# Fitting an antibody to the strands of a CARDB domain

A lone arginine stands out among the many acidic side chains at this site on a CARDB domain-containing protein from unclassified Halobacteriales. What should an antibody Fv offer such a surface?

Target sequence: MVREDEDSGAETVKVEGEAENVSGGELDYAEVEVKFYEGDTLAESFLDNINGWSAGETWAFEVQYSGIGEDAAAITDYEIRAGTSL

Starting Fv: VH: QVQLQQSGAEVKKPGESLKISCEASGYNLTNLWIGWVRQMPGKGLEWMGIIFLKNDFTRYSPPFQGQVTITADRSITTAYLEWSSLKASDTAMYYCARWEHTWDDNYLDPWGQGTLVTVSS VL: DIQMTQSPDSLAVSLGERATINCESSQTIKDYYDDNDYLAWYQQKPGQPPKLLISWAFRRASGVPDRFSGSGSGTSFTLTISSLQAEDVAVYYCQQAYDLLGTFGQGTRLEIK

The two are predicted to dock like this:
């Protein structure tokens, strides 16, 4: 979890990472969903997705929480899930 | 909550173009997926395609690929369905619906009120 | 394409009796990783848009009476109305949400006998 402009009205928070397509062929669709939490309370979930993910390609995904300032500062934890069920 | 408002009924002739709209309003519109569904007179529901408003990702059902265009304007949370050249067989009710697609949810709710498109000589 | 086939095409049931509508997919719509069945049921009354009844094969939407229940897994699913009411006259659709193609069944028309 990455924060920018901490302690300000412009504070933001995101989750970023990398995934490699090791399936041996093109994946037609993939997504990453992130649940953002304020303590134990779900704040909101967001996703990033990719279309036509080539074999051996690394996808750099980024999921940003939409809240800023105090809303972003209140986020304490996250959960992440990947899917290709499309 | 989220509400979907569709553009009004249309009466067109074959060969004319048409763009109908689905405007989302309410709160928490950041993960907005809009799907389009056709219902021909007296027939069942047919999935046409979807759009993710965040990045304009689209996917069409095969019968509709190349037959219609789905677009969006994220700044006004609006999805569009467009024909470049209408056919009489395009006469139908067209619904939009929000696809709630999260870890815990997977369904279409809410639905727009529908846009009746009539194409006749 | 995942095909969704409903049976019967139409059904007449007496008030207070059980109505059963079946839906079959041409391939599994249970996801390997999350173990969920990606099936939803919708109700459409004349002149109205469809209304969500059930998601995840069995989960009732908010405000849906408990006489409506869903069951099944994998490729075979059932919508049951345990005690038919007059307001349940409608067309019922199953839909797979397993892929982005969102295929609907052909619909089942339910009437009072």
């Amino acid at each position: 979890m990455v924060r920018e402009d901490e302690d300000s009205g412009a504070e933001t928070v995101k989750v970023e990472g990398e995934a490699e397509n090791v399936s041996g062929g093109e994946l037609d669709y993939a997504e990453v969903e992130v649940k953002f939490y304020e303590g134990d309370t779900l704040a909101e979930s967001f996703l990033d997705n990719i279309n036509g993910w080539s074999a051996g390609e690394t996808w750099a995904f980024e999921v940003q929480y939409s809240g800023i300032g105090e809303d972003a500062a209140a986020i304490t934890d996250y959960e992440i899930r990947a899917g290709t069920s499309l | 909550q989220v509400q979907l408002q569709q553009s009004g009924a249309e009466v067109k002739k074959p060969g004319e173009s048409l763009k109908i709209s689905c405007e989302a309003s309410g709160y928490n519109l950041t993960n907005l997926w809009i799907g389009w569904v056709r219902q021909m007179p007296g027939k069942g529901l047919e999935w046409m395609g979807i759009i993710f408003l965040k990045n304009d990702f689209t996917r069409y059902s095969p019968p509709f690929q190349g037959q219609v265009t789905i677009t969006a304007d994220r700044s006004i949370t609006t999805a569009y369905l467009e024909w470049s050249s209408l056919k009489a067989s395009d006469t139908a009710m067209y619904y939009c619906a929000r696809w709630e697609h999260t870890w815990d949810d997977n369904y279409l709710d809410p639905w727009g009120q529908g846009t009746l498109v009539t194409v006749s000589s | 394409d995942i095909q969704m086939t409903q049976s019967p095409d139409s059904l007449a049931v007496s008030l207070g009796e059980r109505a059963t509508i079946n839906c079959e997919s041409s391939q599994t719509i249970k996801d390997y990783y999350d173990d969920n069945d990606y099936l939803a049921w919708y109700q459409q009354k004349p002149g109205q848009p469809p209304k969500l009844l059930i998601s995840w094969a069995f989960r009732r939407a908010s405000g849906v009476p408990d006489r409506f229940s869903g069951s099944g897994s994998g490729t075979s699913f059932t919508l049951t109305i345990s005690s038919l009411q007059a307001e349940d006259v409608a067309v019922y659709y199953c839909q797979q949400a397993y892929d982005l193609l969102g295929t609907f069944g052909q619909g089942t028309r339910l009437e009072i006998k």

Every structure and outcome here reflects a computed picture of the interface, not an experimental measurement. The prefixes H: and L: mark the antibody's heavy and light chains, each numbered sequentially, and unprefixed residues belong to the target. Each variant is built on the incumbent, the best design so far, and its substitutions carry forward only if it takes that place.

## 1. Heavy-chain aromatics

H:Phe52 rests on Leu47, and H:Trp99 has no stable contact. H:Trp103 lies against Glu33, Lys35, Glu79, Ile80 and Arg81, with its backbone hydrogen-bonded to Glu33. What does H:p.Phe52Ile + H:p.Trp99Val + H:p.Trp103Met do?

Result: Predicted binding is far weaker. No reliable pose emerges, perhaps because smaller side chains cannot replace broad rings.

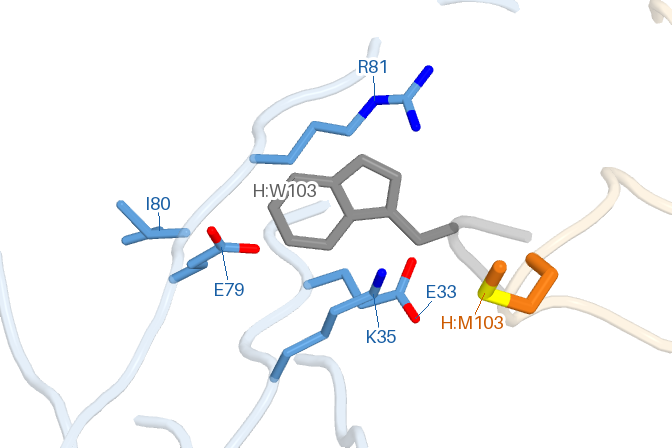
H:p.Trp103Met is overlaid on the incumbent's pose near Glu33, Lys35 and Arg81, with the old side chain gray, the new orange and target residues blue. The close-ups each come from a single predicted structure, whose polar contacts are dashed; the text counts only contacts that most of the models share.

## 2. Both CDR3 loops

Next to H:Trp103, H:Asp104 forms a salt bridge with Lys35, while L:Asp99 touches Leu86. How does H:p.Trp103Leu + H:p.Asp104Ala + L:p.Asp99Ala fare?

Result: Predicted affinity is much lower. The pose is uncertain, but losing both the ring and the charge beside Lys35 is a plausible cause.

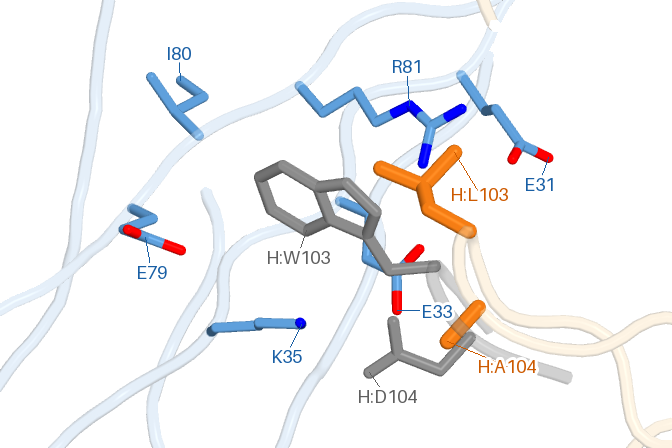
H:p.Trp103Leu + H:p.Asp104Ala is overlaid on the incumbent's pose near Glu33, Lys35 and Arg81.

## 3. Around Asp28 and Tyr29

H:Arg59 pairs with Asp28 and hydrogen-bonds to Asn51, L:Leu100 meets Tyr29, and L:Asp31 has no regular partner. What follows from H:p.Arg59Asn + L:p.Asp31Ser + L:p.Leu100Ile?

Result: The predicted effect is negative. The variant cannot be placed with confidence, though a short, neutral asparagine would presumably forfeit the salt bridge.

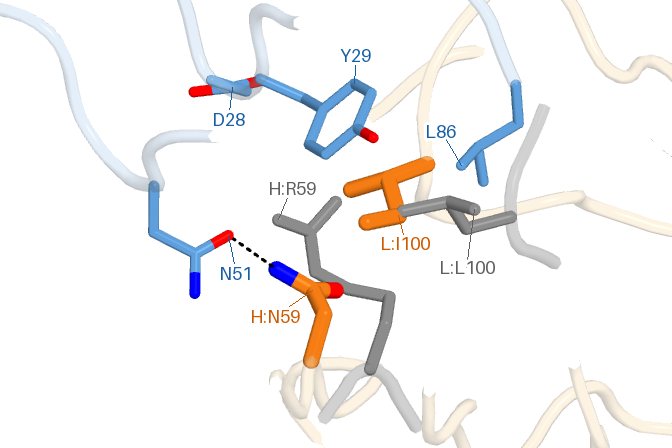
L:p.Leu100Ile + H:p.Arg59Asn appears with Asp28, Tyr29 and Asn51.

## 4. Both CDR1 loops

H:Thr30 leans on Phe46, while H:Leu29 and L:Tyr32 make no lasting target contact. Does H:p.Leu29Phe + H:p.Thr30Asp + L:p.Tyr32Phe help or hurt?

Result: This variant is predicted to bind better and becomes the incumbent. H:Asp30 still meets Phe46, and the hydrogen bond to Glu44 passes from H:Asn28 to H:Asn31, suggesting that CDR-H1 settles differently.

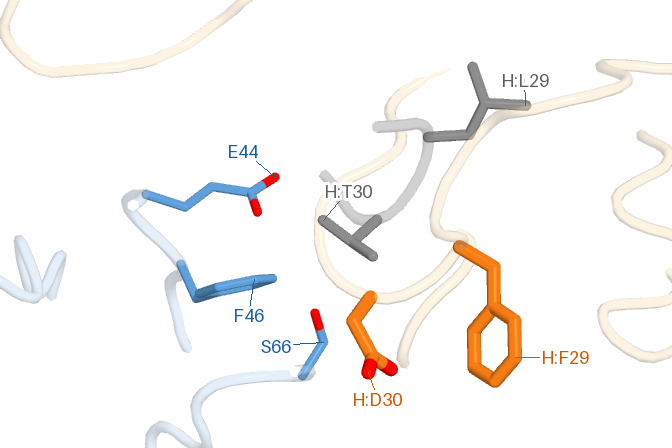
H:p.Thr30Asp + H:p.Leu29Phe appears with Glu44, Phe46 and Ser66.

## 5. Near Ser66

H:Asn28 now hydrogen-bonds to Ser66, H:Asp30 touches Phe46, and L:Gly102 has no stable contact. What about H:p.Asn28Ser + H:p.Asp30Asn + L:p.Gly102Ala?

Result: Predicted binding is essentially unchanged, so the incumbent stays. H:Ser28 only grazes Phe46 and Ser66, while H:Asn30 keeps Phe46. Neither the Ser66 bond nor the aspartate's charge seems essential.

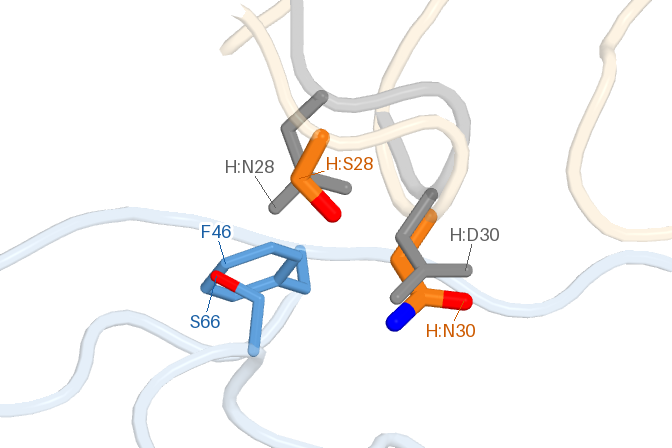
H:p.Asp30Asn + H:p.Asn28Ser is shown with Phe46 and Ser66.

## 6. Within the CDR3 loops

H:Glu100, H:Asn106 and L:Ala97 all lack persistent contact with the target. What comes of H:p.Glu100Tyr + H:p.Asn106Gln + L:p.Ala97Asn?

Result: Predicted affinity is higher, and all three carry forward. None engages the target, but L:Tyr33 now lies against Arg81 and hydrogen-bonds to the Ala82 backbone. The benefit may be indirect, through loop shape or less negative charge near an acidic surface.

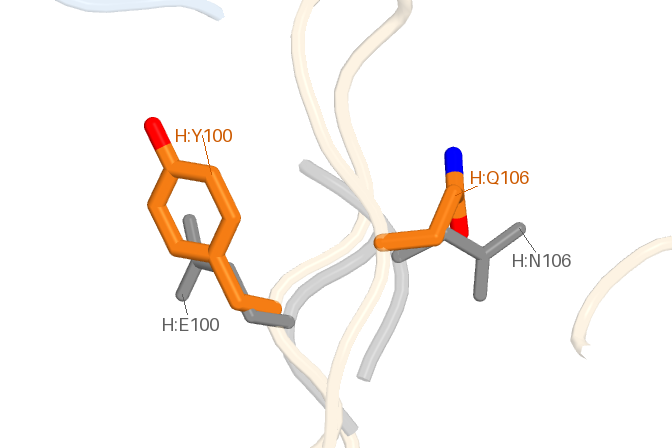
H:p.Glu100Tyr + H:p.Asn106Gln is shown with no target residue close enough to draw.

## 7. Rings across the interface

H:Phe52 covers Leu47, H:His101 touches and hydrogen-bonds to Glu31, and L:Tyr33 holds Arg81 and Ala82. How does H:p.Phe52Asn + H:p.His101Asn + L:p.Tyr33Asn compare?

Result: It is predicted to bind far worse. Without a dependable pose, we can only infer that small amides fail to supply the rings' packing.

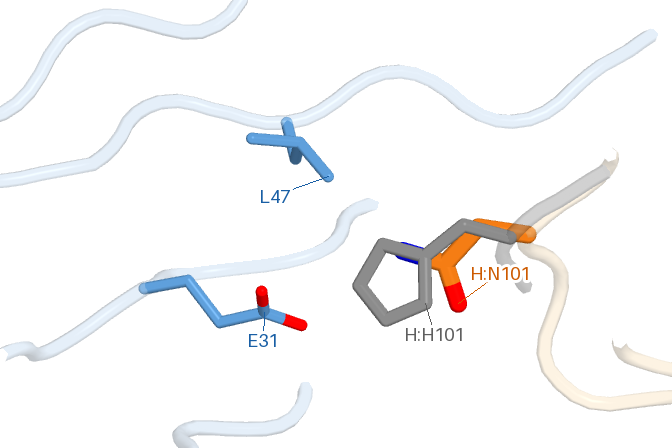
H:p.His101Asn is overlaid on the incumbent's pose beside Glu31 and Leu47.

## 8. Facing the target's leucines

H:Phe52 sits on Leu47, while L:Asp99 contacts Leu86 and L:Tyr98 just brushes it. What does H:p.Phe52Leu + L:p.Tyr98His + L:p.Asp99Leu bring?

Result: The predicted effect is strongly negative. L:His98 reaches Leu86 and L:Leu99 meets Thr84 and Ser85, but H:Leu52 only skims Leu47 and Asn49. H:Arg59 trades its Asn51 bond for contact with Tyr29. A looser CDR-H2 probably outweighs the light-chain gains.

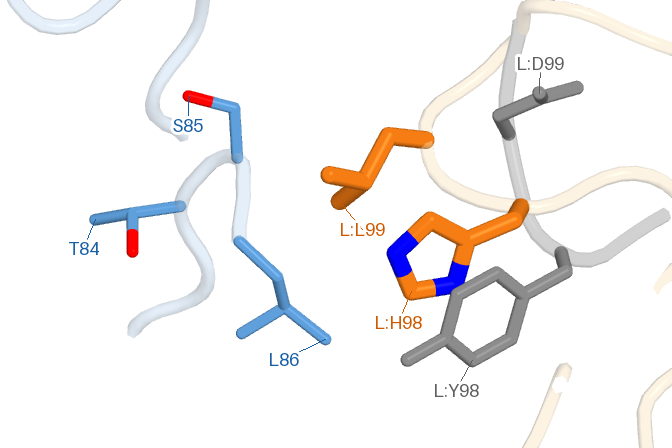
L:p.Asp99Leu + L:p.Tyr98His appears with Thr84, Ser85 and Leu86.

## 9. Along Phe46 and Leu47

H:Asp30 touches Phe46, H:Lys54 hydrogen-bonds to the Leu47 backbone, and L:Leu100 meets Tyr29. Where does H:p.Asp30Asn + H:p.Lys54Tyr + L:p.Leu100Ile lead?

Result: Predicted binding is much weaker. H:Asn30 and L:Ile100 keep those partners, but H:Tyr54 hardly reaches Leu47, and L:Tyr33 releases Arg81 and Ala82. Since variant 5 tolerates H:Asn30, the lost bonds to the target backbone are likelier causes.

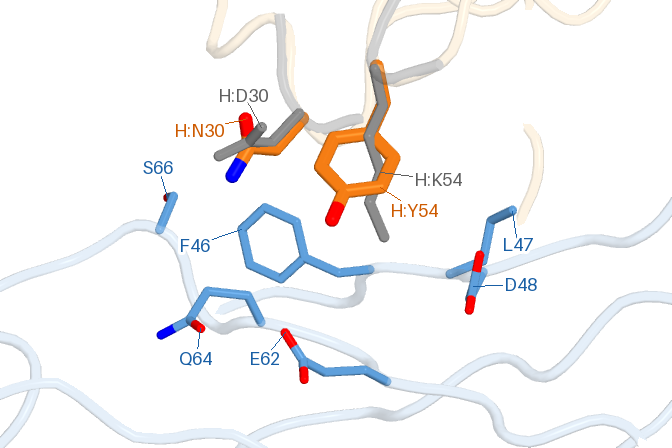
H:p.Asp30Asn + H:p.Lys54Tyr is drawn with Phe46, Leu47, Asp48 and Ser66.

## 10. Polar groups in three loops

H:Arg59 engages Asp28 and Asn51, H:Thr102 grazes Glu33 and Ser45, and L:Tyr33 holds Arg81 and Ala82. What happens with H:p.Arg59Asn + H:p.Thr102Asn + L:p.Tyr33Phe?

Result: The set is predicted to diminish binding. H:Asn59 disengages, and L:Phe33, lacking a hydroxyl, keeps Arg81 but loses the Ala82 bond. A new hydrogen bond from H:Asn102 to Ser45 apparently cannot compensate.

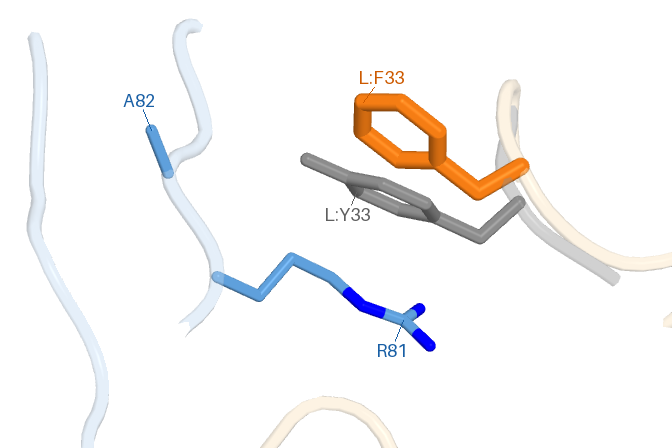
L:p.Tyr33Phe is shown beside Arg81 and Ala82.

## 11. The middle of CDR-H3

H:His101 bonds to Glu31, H:Thr102 brushes Glu33 and Ser45, and H:Trp103 spans the strands bearing Glu33 and Arg81. How does H:p.His101Ser + H:p.Thr102Lys + H:p.Trp103Lys suit this glutamate-rich patch?

Result: Predicted affinity is far lower. No convincing pose forms. Lys35 and Arg81 share the patch, so added positive charge may be a poor exchange for ring packing.

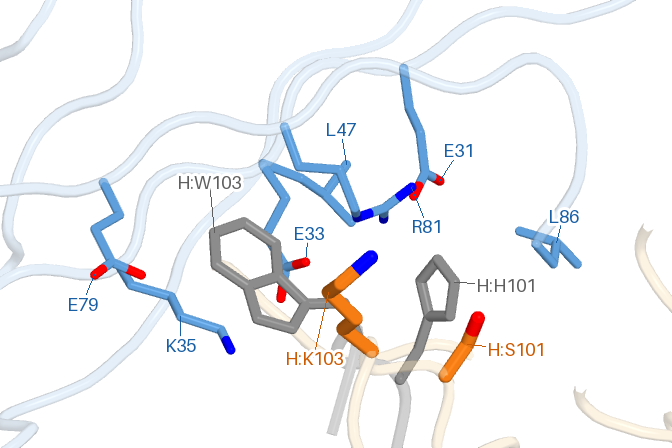
H:p.Trp103Lys + H:p.His101Ser appears with Glu31, Glu33, Lys35, Glu79 and Arg81.

## 12. Hydroxyls and a carboxylate

H:Thr102 skims Glu33 and Ser45, L:Tyr33 engages Arg81 and Ala82, and L:Asp99 touches Leu86. What should we expect of H:p.Thr102Ala + L:p.Tyr33Phe + L:p.Asp99Asn?

Result: The variant is predicted to bind worse. H:Ala102 skims the same residues, but L:Phe33 and L:Asn99 lose their hold. Those losses seem to outweigh a new salt bridge between L:Asp31 and Arg81.

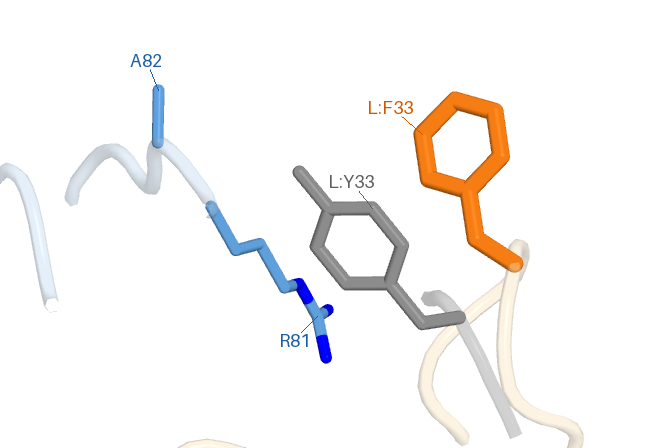
L:p.Tyr33Phe is drawn with Arg81 and Ala82.

## 13. CDR-H1 and CDR-L3

H:Tyr27 has no stable contact, H:Asn28 bonds to Ser66, and L:Tyr98 only brushes Leu86. What does H:p.Tyr27Phe + H:p.Asn28Thr + L:p.Tyr98Ala do?

Result: It is predicted to boost binding and becomes the incumbent. H:Thr28 settles against Phe46, while L:Ala98 touches Leu86 and forms a backbone-to-backbone hydrogen bond with it. The smaller side chain may let the main chains approach.

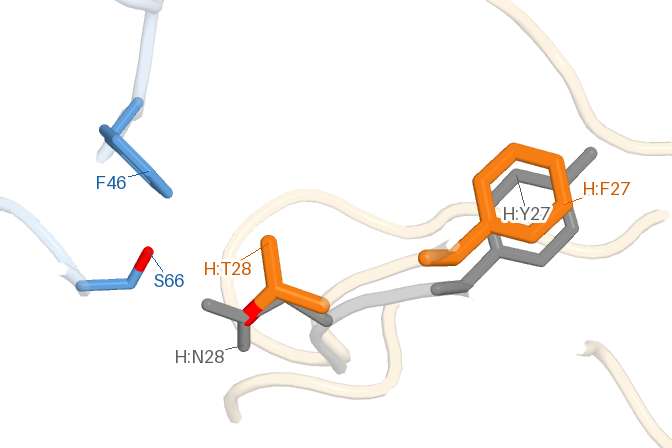
H:p.Asn28Thr + H:p.Tyr27Phe appears with Phe46 and Ser66.

## 14. Facing the target's aromatics

H:Asn31 touches Phe46 and bonds to Glu44 and the Ser45 backbone. H:Phe57 covers Tyr29 and Asn51, and L:Leu100 meets Tyr29 and Ser85. How does H:p.Asn31Phe + H:p.Phe57Val + L:p.Leu100Phe fare?

Result: The predicted effect is large and negative. H:Phe31 lies along Ser45 to Leu47, H:Val57 meets Tyr29 and Asn49, and L:Phe100 adds Glu31 and Thr84. Although the H:Thr58 backbone gains a bond to Asn51, the hydrogen bonds of H:Asn31, H:Lys54, H:Arg59 and L:Ala98 vanish. Extra packing apparently cannot replace them.

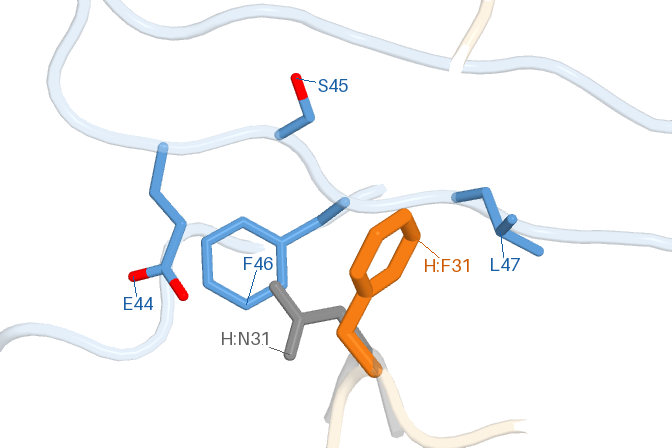
H:p.Asn31Phe is shown with Glu44, Ser45, Phe46 and Leu47.

## 15. Beside Phe46 and Leu86

H:Thr28 touches Phe46, H:Asp30 meets Phe46 and Ser66, and L:Ala98 bonds to Leu86. What follows from H:p.Thr28Asn + H:p.Asp30Thr + L:p.Ala98Tyr?

Result: Predicted binding is weaker. H:Asn28 regains Ser66 and H:Thr30 keeps Phe46, but L:Tyr98 merely grazes Ser85 and Leu86. This supports a role for the Leu86 backbone bond without isolating it.

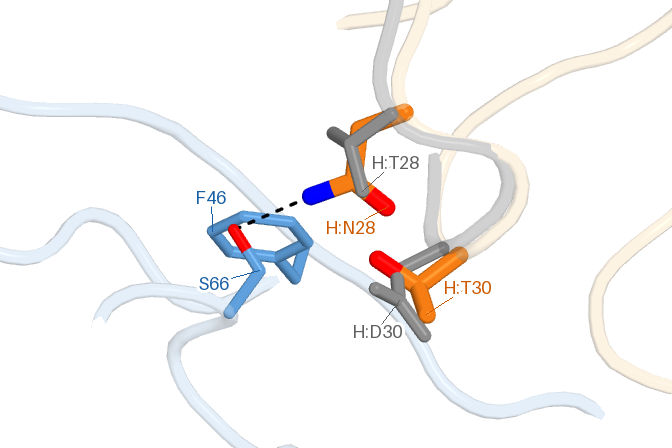
H:p.Asp30Thr + H:p.Thr28Asn is drawn with Phe46 and Ser66.

## 16. Two aspartates and a leucine

H:Asp30 contacts Phe46 and Ser66, L:Asp34 forms a salt bridge with Arg81, and L:Leu100 meets Tyr29 and Ser85. What comes of H:p.Asp30Thr + L:p.Asp34Ser + L:p.Leu100Ile?

Result: Predicted affinity is much lower. H:Thr30 keeps only Phe46, L:Ile100 keeps only Tyr29, L:Ser34 disengages, and L:Ala98 loses its Leu86 bond. The missing salt bridge is a likely contributor.

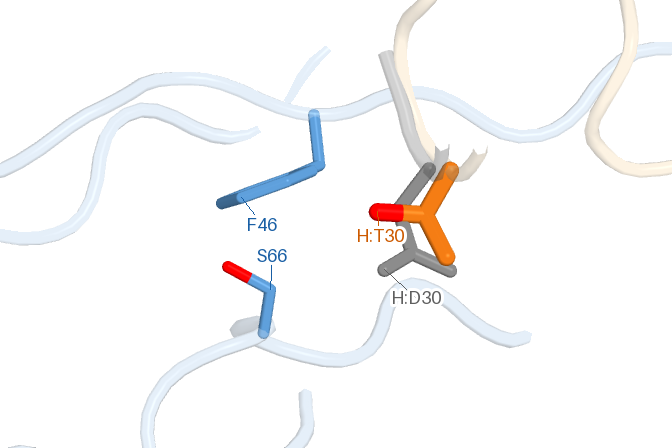
H:p.Asp30Thr appears beside Phe46 and Ser66.

## What the target wants

Variant 13, which includes the substitutions of variants 4 and 6, is the best overall and is predicted to bind far better than the starting Fv.

Final Fv: VH: QVQLQQSGAEVKKPGESLKISCEASGFTFDNLWIGWVRQMPGKGLEWMGIIFLKNDFTRYSPPFQGQVTITADRSITTAYLEWSSLKASDTAMYYCARWYHTWDDQYLDPWGQGTLVTVSS VL: DIQMTQSPDSLAVSLGERATINCESSQTIKDFYDDNDYLAWYQQKPGQPPKLLISWAFRRASGVPDRFSGSGSGTSFTLTISSLQAEDVAVYYCQQNADLLGTFGQGTRLEIK

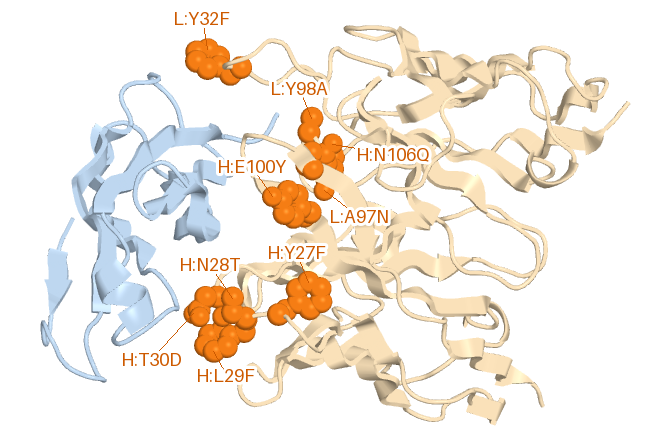
The final complex shows the target in pale blue and the binder in pale orange, with side chains that differ from the start as orange spheres.

Because substitutions come in groups here, each preference is an inference. The predictions favor rings laid across the target's strands: H:Trp103 between Glu33 and Arg81, H:His101 at Glu31, H:Phe52 on Leu47 and H:Phe57 on Tyr29. Around them they favor matched charges, with H:Arg59 at Asp28, H:Asp104 at Lys35 and L:Asp34 at Arg81.

They also favor hydrogen bonds to the target's exposed backbone, from the polar side chains of H:Asn31, H:Lys54 and L:Tyr33 and from the main chain of the small L:Ala98. Compact H:Thr28 and H:Asp30 suit Phe46, and leucine remains the safest choice at L:100.

The predictions argue against shrinking the central rings, removing salt bridges, dropping the L:Tyr33 hydroxyl or trading hydrogen bonds for bulk. The modelled gains come from the rim and from loop positions without direct contacts, with the central interactions left intact.